Designing a minibinder against a DUF3024 domain-containing protein

The target is a DUF3024 domain-containing protein from Chloroflexota.

Target sequence: MTPDDFERDVRAIVAAWAYICWIYLLDKTKRAVKMRLHIDNECFVQVYANLQKSLISYTLVLNRTRIYGRDYDGGKWHRHPYDAPESHDFSDEGSRETSLSEFLAEAQLILQASGIL

Starting binder sequence: QRVSLAELKKLGKEAEDEEDLEDKRSPNEGPVLFVKKDGKYYVEIRIGDEVHRFELSEEDYQNIENYPRGYRAVRVLARRQLRRRRQ

In silico complex, binder last:
Amino acid sequence: MTPDDFERDVRAIVAAWAYICWIYLLDKTKRAVKMRLHIDNECFVQVYANLQKSLISYTLVLNRTRIYGRDYDGGKWHRHPYDAPESHDFSDEGSRETSLSEFLAEAQLILQASGIL
Amino acid sequence: QRVSLAELKKLGKEAEDEEDLEDKRSPNEGPVLFVKKDGKYYVEIRIGDEVHRFELSEEDYQNIENYPRGYRAVRVLARRQLRRRRQ
């Protein structure tokens, strides 16, 4: 998988999620991609992947603060749960393999419950 | 092809004045993408198999984040260009 392939796949996935209104491609190098998937000016999902190091980060940001996240690092997933975003959740649910589509579904539910969507 | 933020704001305002229309993408449309590449600034959208790309000045690109309906204006511009080519 290349950075170009990863970007293409993100764009294809996001097309199915109407609550994402626009995308910034912030950075793309030989090894890494950073994108922001915007709900509005204050709310976005940030996607970071380092394909050489096998690092993935999905982050839901609201008003400049992470309110939810899932990261893949060192061969393992972990979660930054909505009720405690500064904590690292390595339980079975927190360590569950999570696709971007699954993360966008979780983010949508969180934003709906918060009254943002 | 090139577009200015002023043109996008005018287009967005015209679309709002007519908008009982839903702000949802059609199934054959991708999201609006803002990209910096090789010292240039672009906004683009895929409609069907076609990519519509518009170059912005650096100033306009930096300022479009402060225009909350900028993505909608880009979509309208691309839809209008596609209709003109089909006629």

All structures and binding outcomes here are model predictions, so experiments might show something different.

How does the starting binder, the first reference, respond to Leu33 to Lys, Glu65 to Lys and Gly70 to Val?

Result: Predicted binding is weaker, and the variant has no reliable placement. Leu33, on the binder's first strand, rests against target Arg11 and Ile23, where lysine may be repelled by the arginine. In the binder's helices, Glu65 meets target Tyr24 and Gly70 has no lasting contact; any of the edits could contribute.

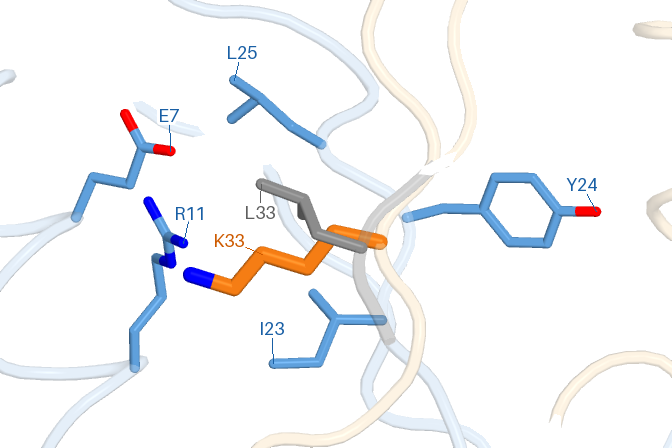
Leu33 to Lys overlaid on the earlier pose, with the old side chain gray, the new one orange and target residues including Arg11 and Ile23 blue. In every panel, a dashed line is a polar contact in that particular model; the text follows the consensus of the predictions, so the two can differ.

What happens with Leu33 to Val plus Glu44 to Asp on the second strand?

Result: The calculation disfavors the pair and leaves the pose uncertain. Valine may be too short to cover target Arg11 and Ile23 as leucine does. Binder Glu44 has no consistent contact here, though its edit may still matter.

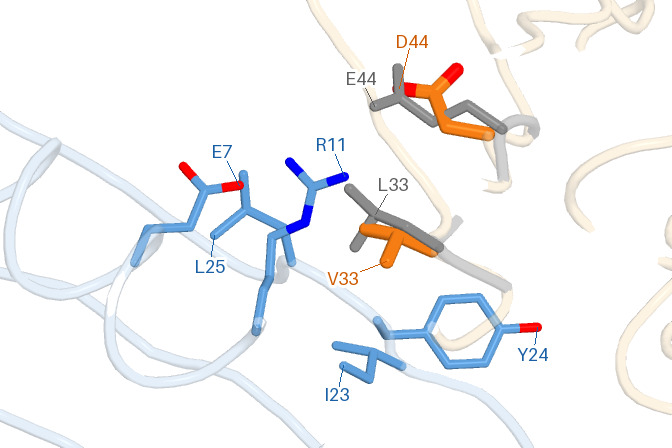
Leu33 to Val and Glu44 to Asp on the earlier pose, with target Arg11 and Ile23.

How do Arg25 to Lys, in a loop, and Leu33 to Asp fare?

Result: This variant is predicted to bind more weakly, with no dependable pose. Binder Arg25 hydrogen-bonds to the backbone of target Val14, Ala15, Trp17 and Ile20, a network that lysine's single amino group probably cannot reproduce. Aspartate would also put a charge beside the target's nonpolar Ile23.

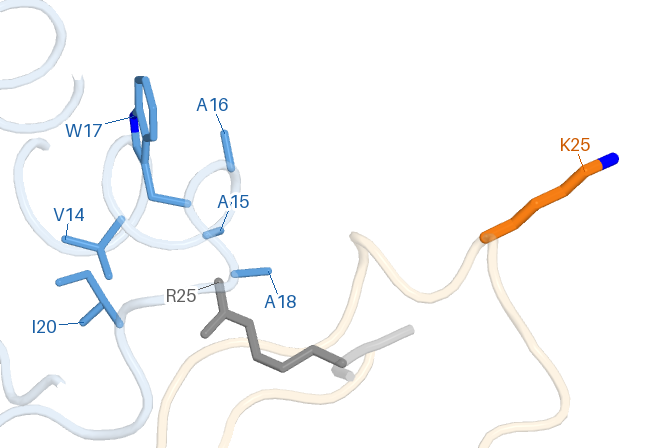
Arg25 to Lys on the earlier pose, near target Val14, Ala15, Trp17 and Ile20.

What if Arg25 to Lys and Leu33 to Asp come with Val32 to Ala?

Result: The combination is predicted to be damaging, and its placement is unresolved. Binder Val32, on the first strand, pairs through its backbone with target Ile23. Alanine could keep that bond but favors strands less; its effect cannot be separated from the others.

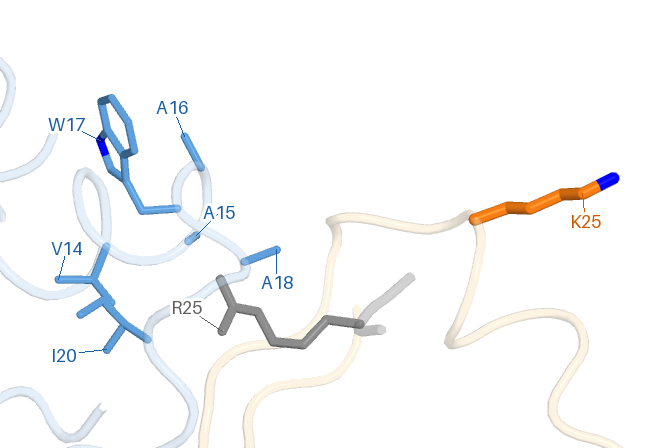
Arg25 to Lys overlaid on the earlier pose, beside target Val14 through Ala18 and Ile20.

What follows from Leu33 to Ile with Tyr71 to Trp in the third helix?

Result: Predicted binding is stronger, and this variant becomes the reference. Binder Ile33 still meets target Arg11 and Ile23, while Trp71 keeps tyrosine's contacts with target Cys21 and Trp22. Binder Arg25 gains contact with target Cys21. Isoleucine retains leucine's nonpolar bulk and suits strands well, which may help, but this pair alone cannot assign credit.

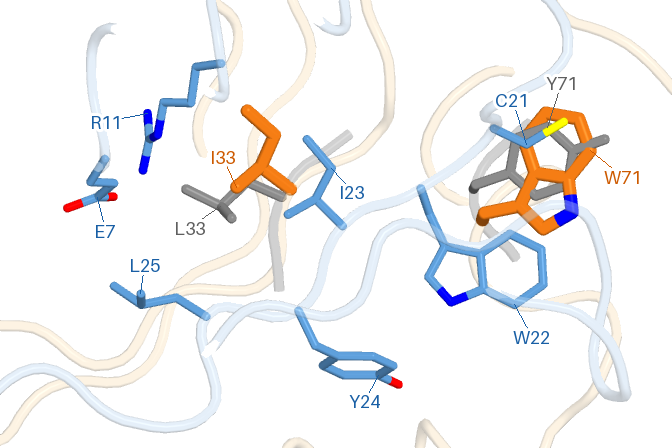
Leu33 to Ile and Tyr71 to Trp, with target Arg11, Cys21, Trp22 and Ile23.

How do the loop edits Leu21 to Glu and Lys24 to Glu fare alongside Gln81 to Glu in the third helix?

Result: They are disfavored by the calculation. Of the original residues, only Lys24 reaches the target, grazing its Ala18, Cys21 and Leu117; none of the glutamates makes lasting contact. Binder Arg25 loses its hydrogen bond to target Ala15 and its packing against Ala18 and Cys21. These losses may outweigh new contacts from binder Pro31 to target Ala15 and binder Glu65 to target Asn41.

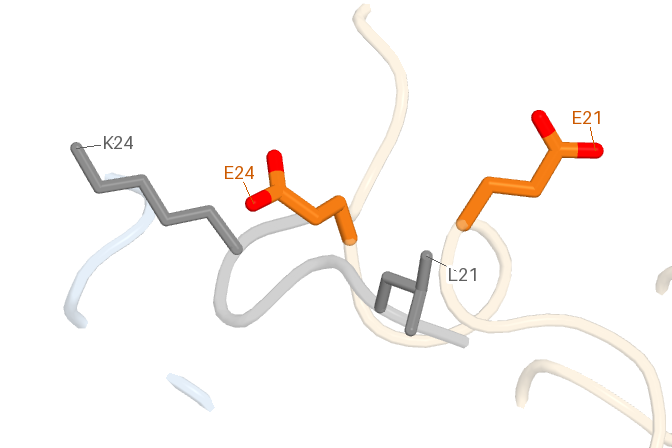
Lys24 to Glu and Leu21 to Glu, with the old binder on the new pose and no target residue nearby.

What comes of Arg25 to Leu and Pro68 to Gln, both in loops?

Result: Predicted binding is much weaker, and no convincing complex emerges. Leucine's side chain cannot donate arginine's hydrogen bonds to the target backbone, a likely cause. Binder Pro68 only brushes target Asn41, but replacing it could loosen the loop.

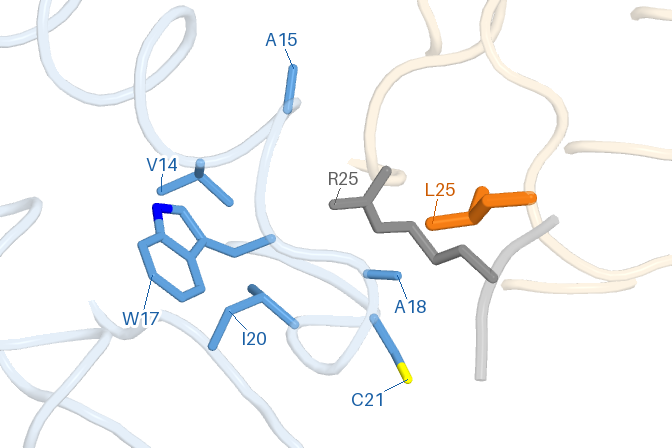
Arg25 to Leu, with target Val14, Ala15, Trp17 and Ile20.

What does Lys24 to Glu do alone?

Result: It is predicted to be damaging. Lysine's light contacts vanish, binder Arg25 leaves target Ala18, and binder Val32 loses a backbone bond to target Cys21. This peripheral lysine may help hold its neighbors in place.

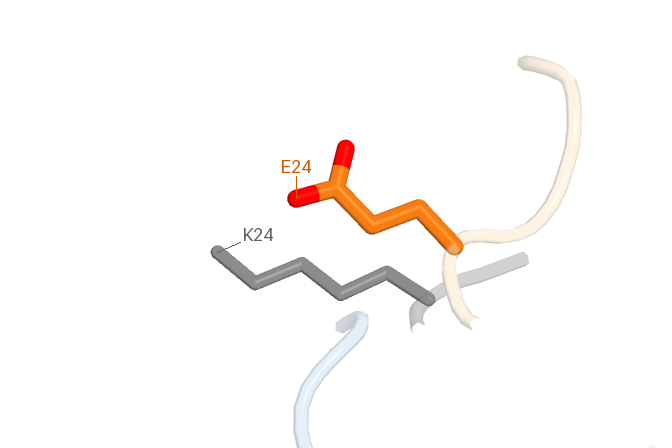
Lys24 to Glu, with the old binder on the new pose and no target residue in range.

How do the strand edits Val32 to Leu and Arg46 to Tyr compare with the reference?

Result: The calculation strongly disfavors them and cannot place the binder reliably. Binder Val32 shares backbone bonds with target Cys21 and Ile23, and leucine may support that pairing less well. Binder Arg46 only skims target Ala15, although an aromatic ring there could also interfere.

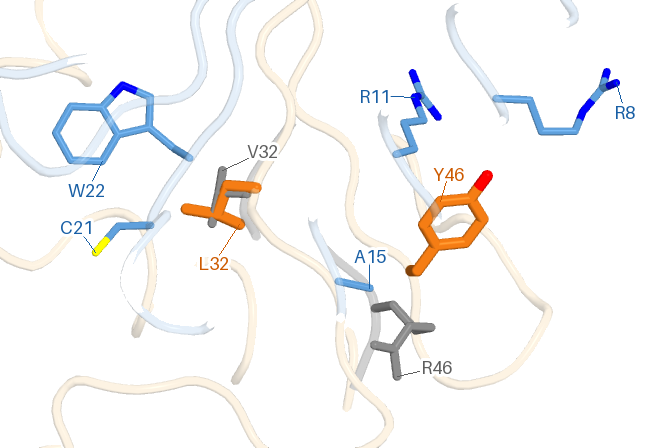
Val32 to Leu and Arg46 to Tyr, with target Arg11, Ala15, Cys21 and Trp22.

What is the effect of Trp71 to Tyr alone?

Result: It is predicted to be tolerated, with binding about unchanged, and the reference keeps tryptophan. Either ring lies against target Cys21 and Trp22. Binder Arg25 loses some packing and Val32 its bond to target Cys21, while binder Pro31 gains contact with target Ala15. Since this variant differs from the start only by Ile33, that residue probably supplied most of the earlier gain.

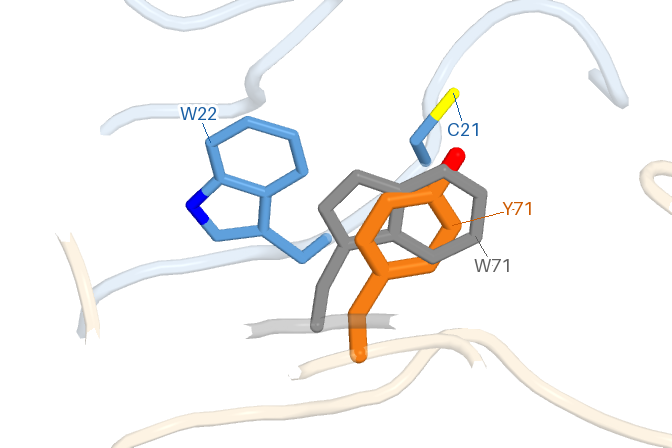
Trp71 to Tyr beside target Cys21 and Trp22.

What about Val32 to Ile with Phe34 to Val, both on the first strand?

Result: The variant is predicted to bind far more weakly, without a trustworthy pose. Binder Phe34 lies against target Trp22 and Tyr24 and forms backbone bonds with Ile23 and Leu25. Losing its ring plausibly removes important aromatic packing, though the bulkier Ile32 may also disturb strand pairing.

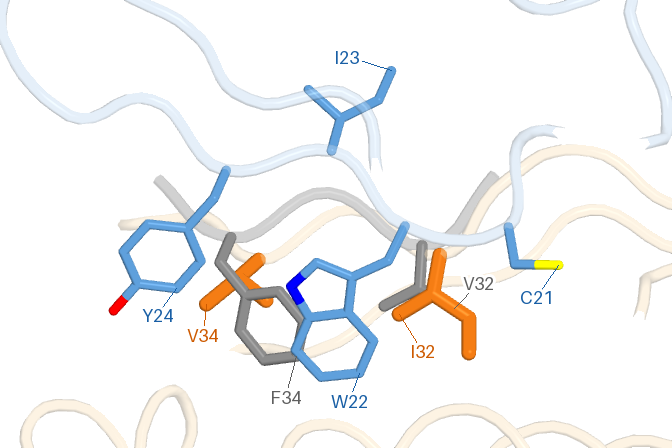
Phe34 to Val and Val32 to Ile, with target Cys21 through Tyr24.

How does His52 to Phe, on the third strand, fare?

Result: It is favored by the calculation and joins the reference. Neither side chain makes lasting contact with the target, so contacts do not explain the gain. Better packing within the binder is one possibility.

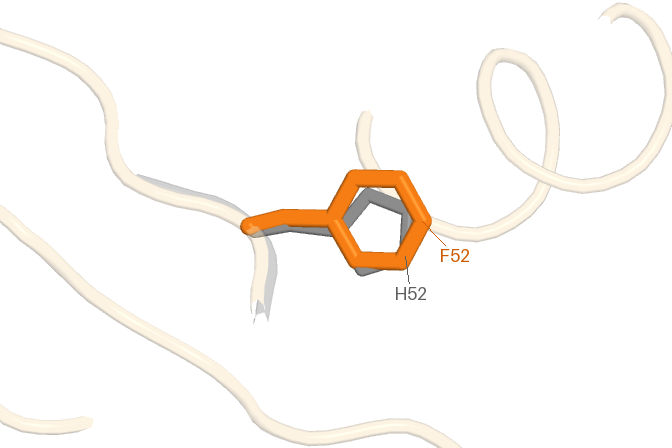
His52 to Phe, with no target residue close enough to show.

What does Glu65 to Gln do in the second helix?

Result: Predicted binding is about the same, so Glu65 stays. Both side chains rest against target Tyr24, suggesting that the charge is dispensable. A new contact between binder Val35 and target Leu25 brings no evident benefit.

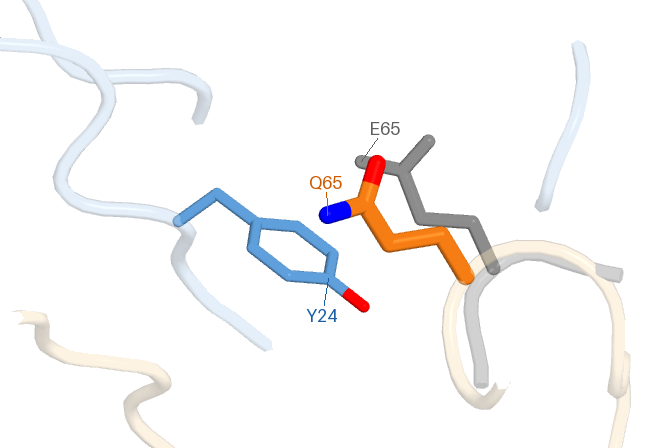
Glu65 to Gln beside target Tyr24.

With Phe52 in place, how does Lys24 to Glu fare?

Result: Predicted binding is far weaker. Lysine's glancing contact with target Cys21 disappears. Again binder Arg25 loses target Ala18 and binder Val32 its bond to target Cys21, but the tolerated Trp71 to Tyr edit shares those losses, so they cannot fully explain the drop. The charge reversal itself may matter.

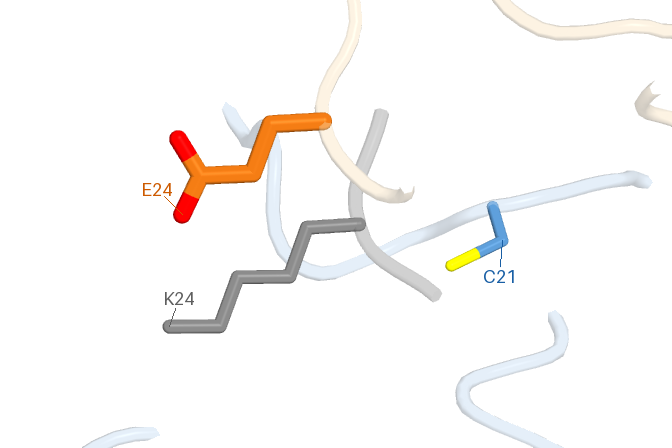
Lys24 to Glu near target Cys21.

What happens with Arg25 to Trp and Phe34 to Arg?

Result: The pair is predicted to be very damaging, leaving no clear binding mode. Tryptophan is unlikely to reproduce arginine's hydrogen bonds to the target backbone, and Arg34 replaces the ring against target Trp22 and Tyr24 with a flexible, charged chain. Either could be responsible.

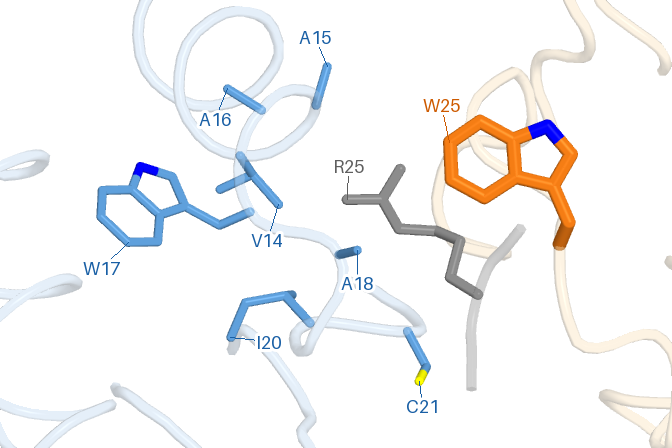
Arg25 to Trp on the earlier pose, with target Val14, Ala15, Trp17 and Ile20.

How do the loop edits Arg2 to Glu and Pro68 to Val combine with Trp71 to Tyr?

Result: The calculation strongly disfavors this variant. Binder position 2 has no consistent contact either way, Val68 loses proline's faint touch on target Asn41, and Tyr71 still meets target Cys21 and Trp22. These contacts explain little. Because tyrosine was tolerated earlier, altered charge or loop shape seems likelier to be the cause.

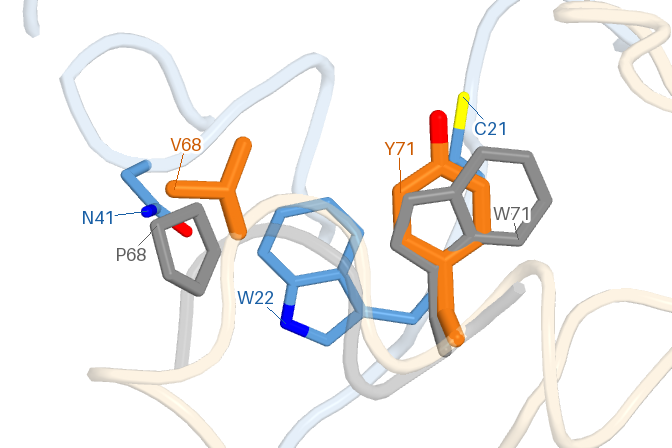
Trp71 to Tyr and Pro68 to Val, with target Cys21, Trp22 and Asn41.

What follows from the helix edits Asp17 to Glu and Gln81 to Glu, together with Lys37 to Glu on the first strand?

Result: The variant is predicted to bind more tightly and becomes the reference. Where binder Lys37 had no regular partner, Glu37 forms a salt bridge with target Lys28, despite lying near the like-charged target Asp4. Binder positions 17 and 81 make no lasting contact before or after. The bridge is a plausible explanation, but no variant isolates it.

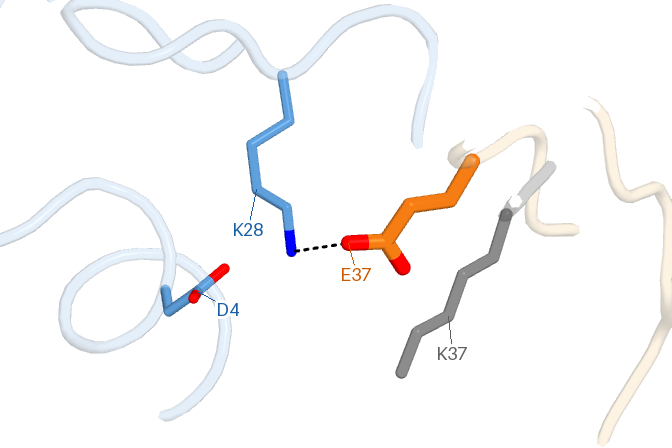
Lys37 to Glu, with target Asp4 and Lys28.

This last reference is the best overall and is predicted to bind much more tightly than the start, with a confidently modelled interface. It carries Asp17 to Glu, Leu33 to Ile, Lys37 to Glu, His52 to Phe, Tyr71 to Trp and Gln81 to Glu.

Final binder sequence: QRVSLAELKKLGKEAEEEEDLEDKRSPNEGPVIFVKEDGKYYVEIRIGDEVFRFELSEEDYQNIENYPRGWRAVRVLARRELRRRRQ

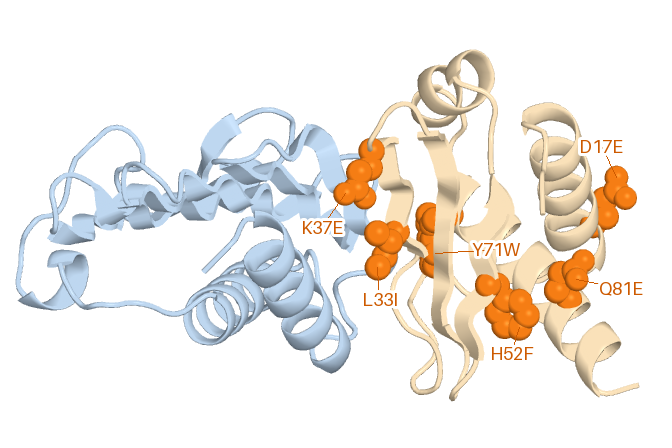
The final complex, with the target pale blue, the binder pale orange and side chains that differ from the start as orange spheres.

The predictions favor a binder strand that pairs with the backbone of target Cys21, Ile23 and Leu25. Along it, they favor valine at 32, nonpolar isoleucine at 33 against target Arg11 and Ile23, and an aromatic ring at 34 against target Trp22 and Tyr24. Binder Pro31 covers target Val14 and Ile23, while binder Arg25 hydrogen-bonds to the backbone of target Val14, Ala15, Trp17 and Ile20.

Around that core, binder position 71 accepts tyrosine or tryptophan, and 65 accepts glutamate or glutamine. The favored design also has Lys24, Phe52, and salt bridges from Glu37 and Glu44 to target Lys28 and Arg11, respectively. The clearest predicted liability is glutamate at binder position 24. On evidence from combined edits, the calculations also discourage charged or smaller residues at 33 and replacing binder Arg25, Val32, Phe34 or Pro68.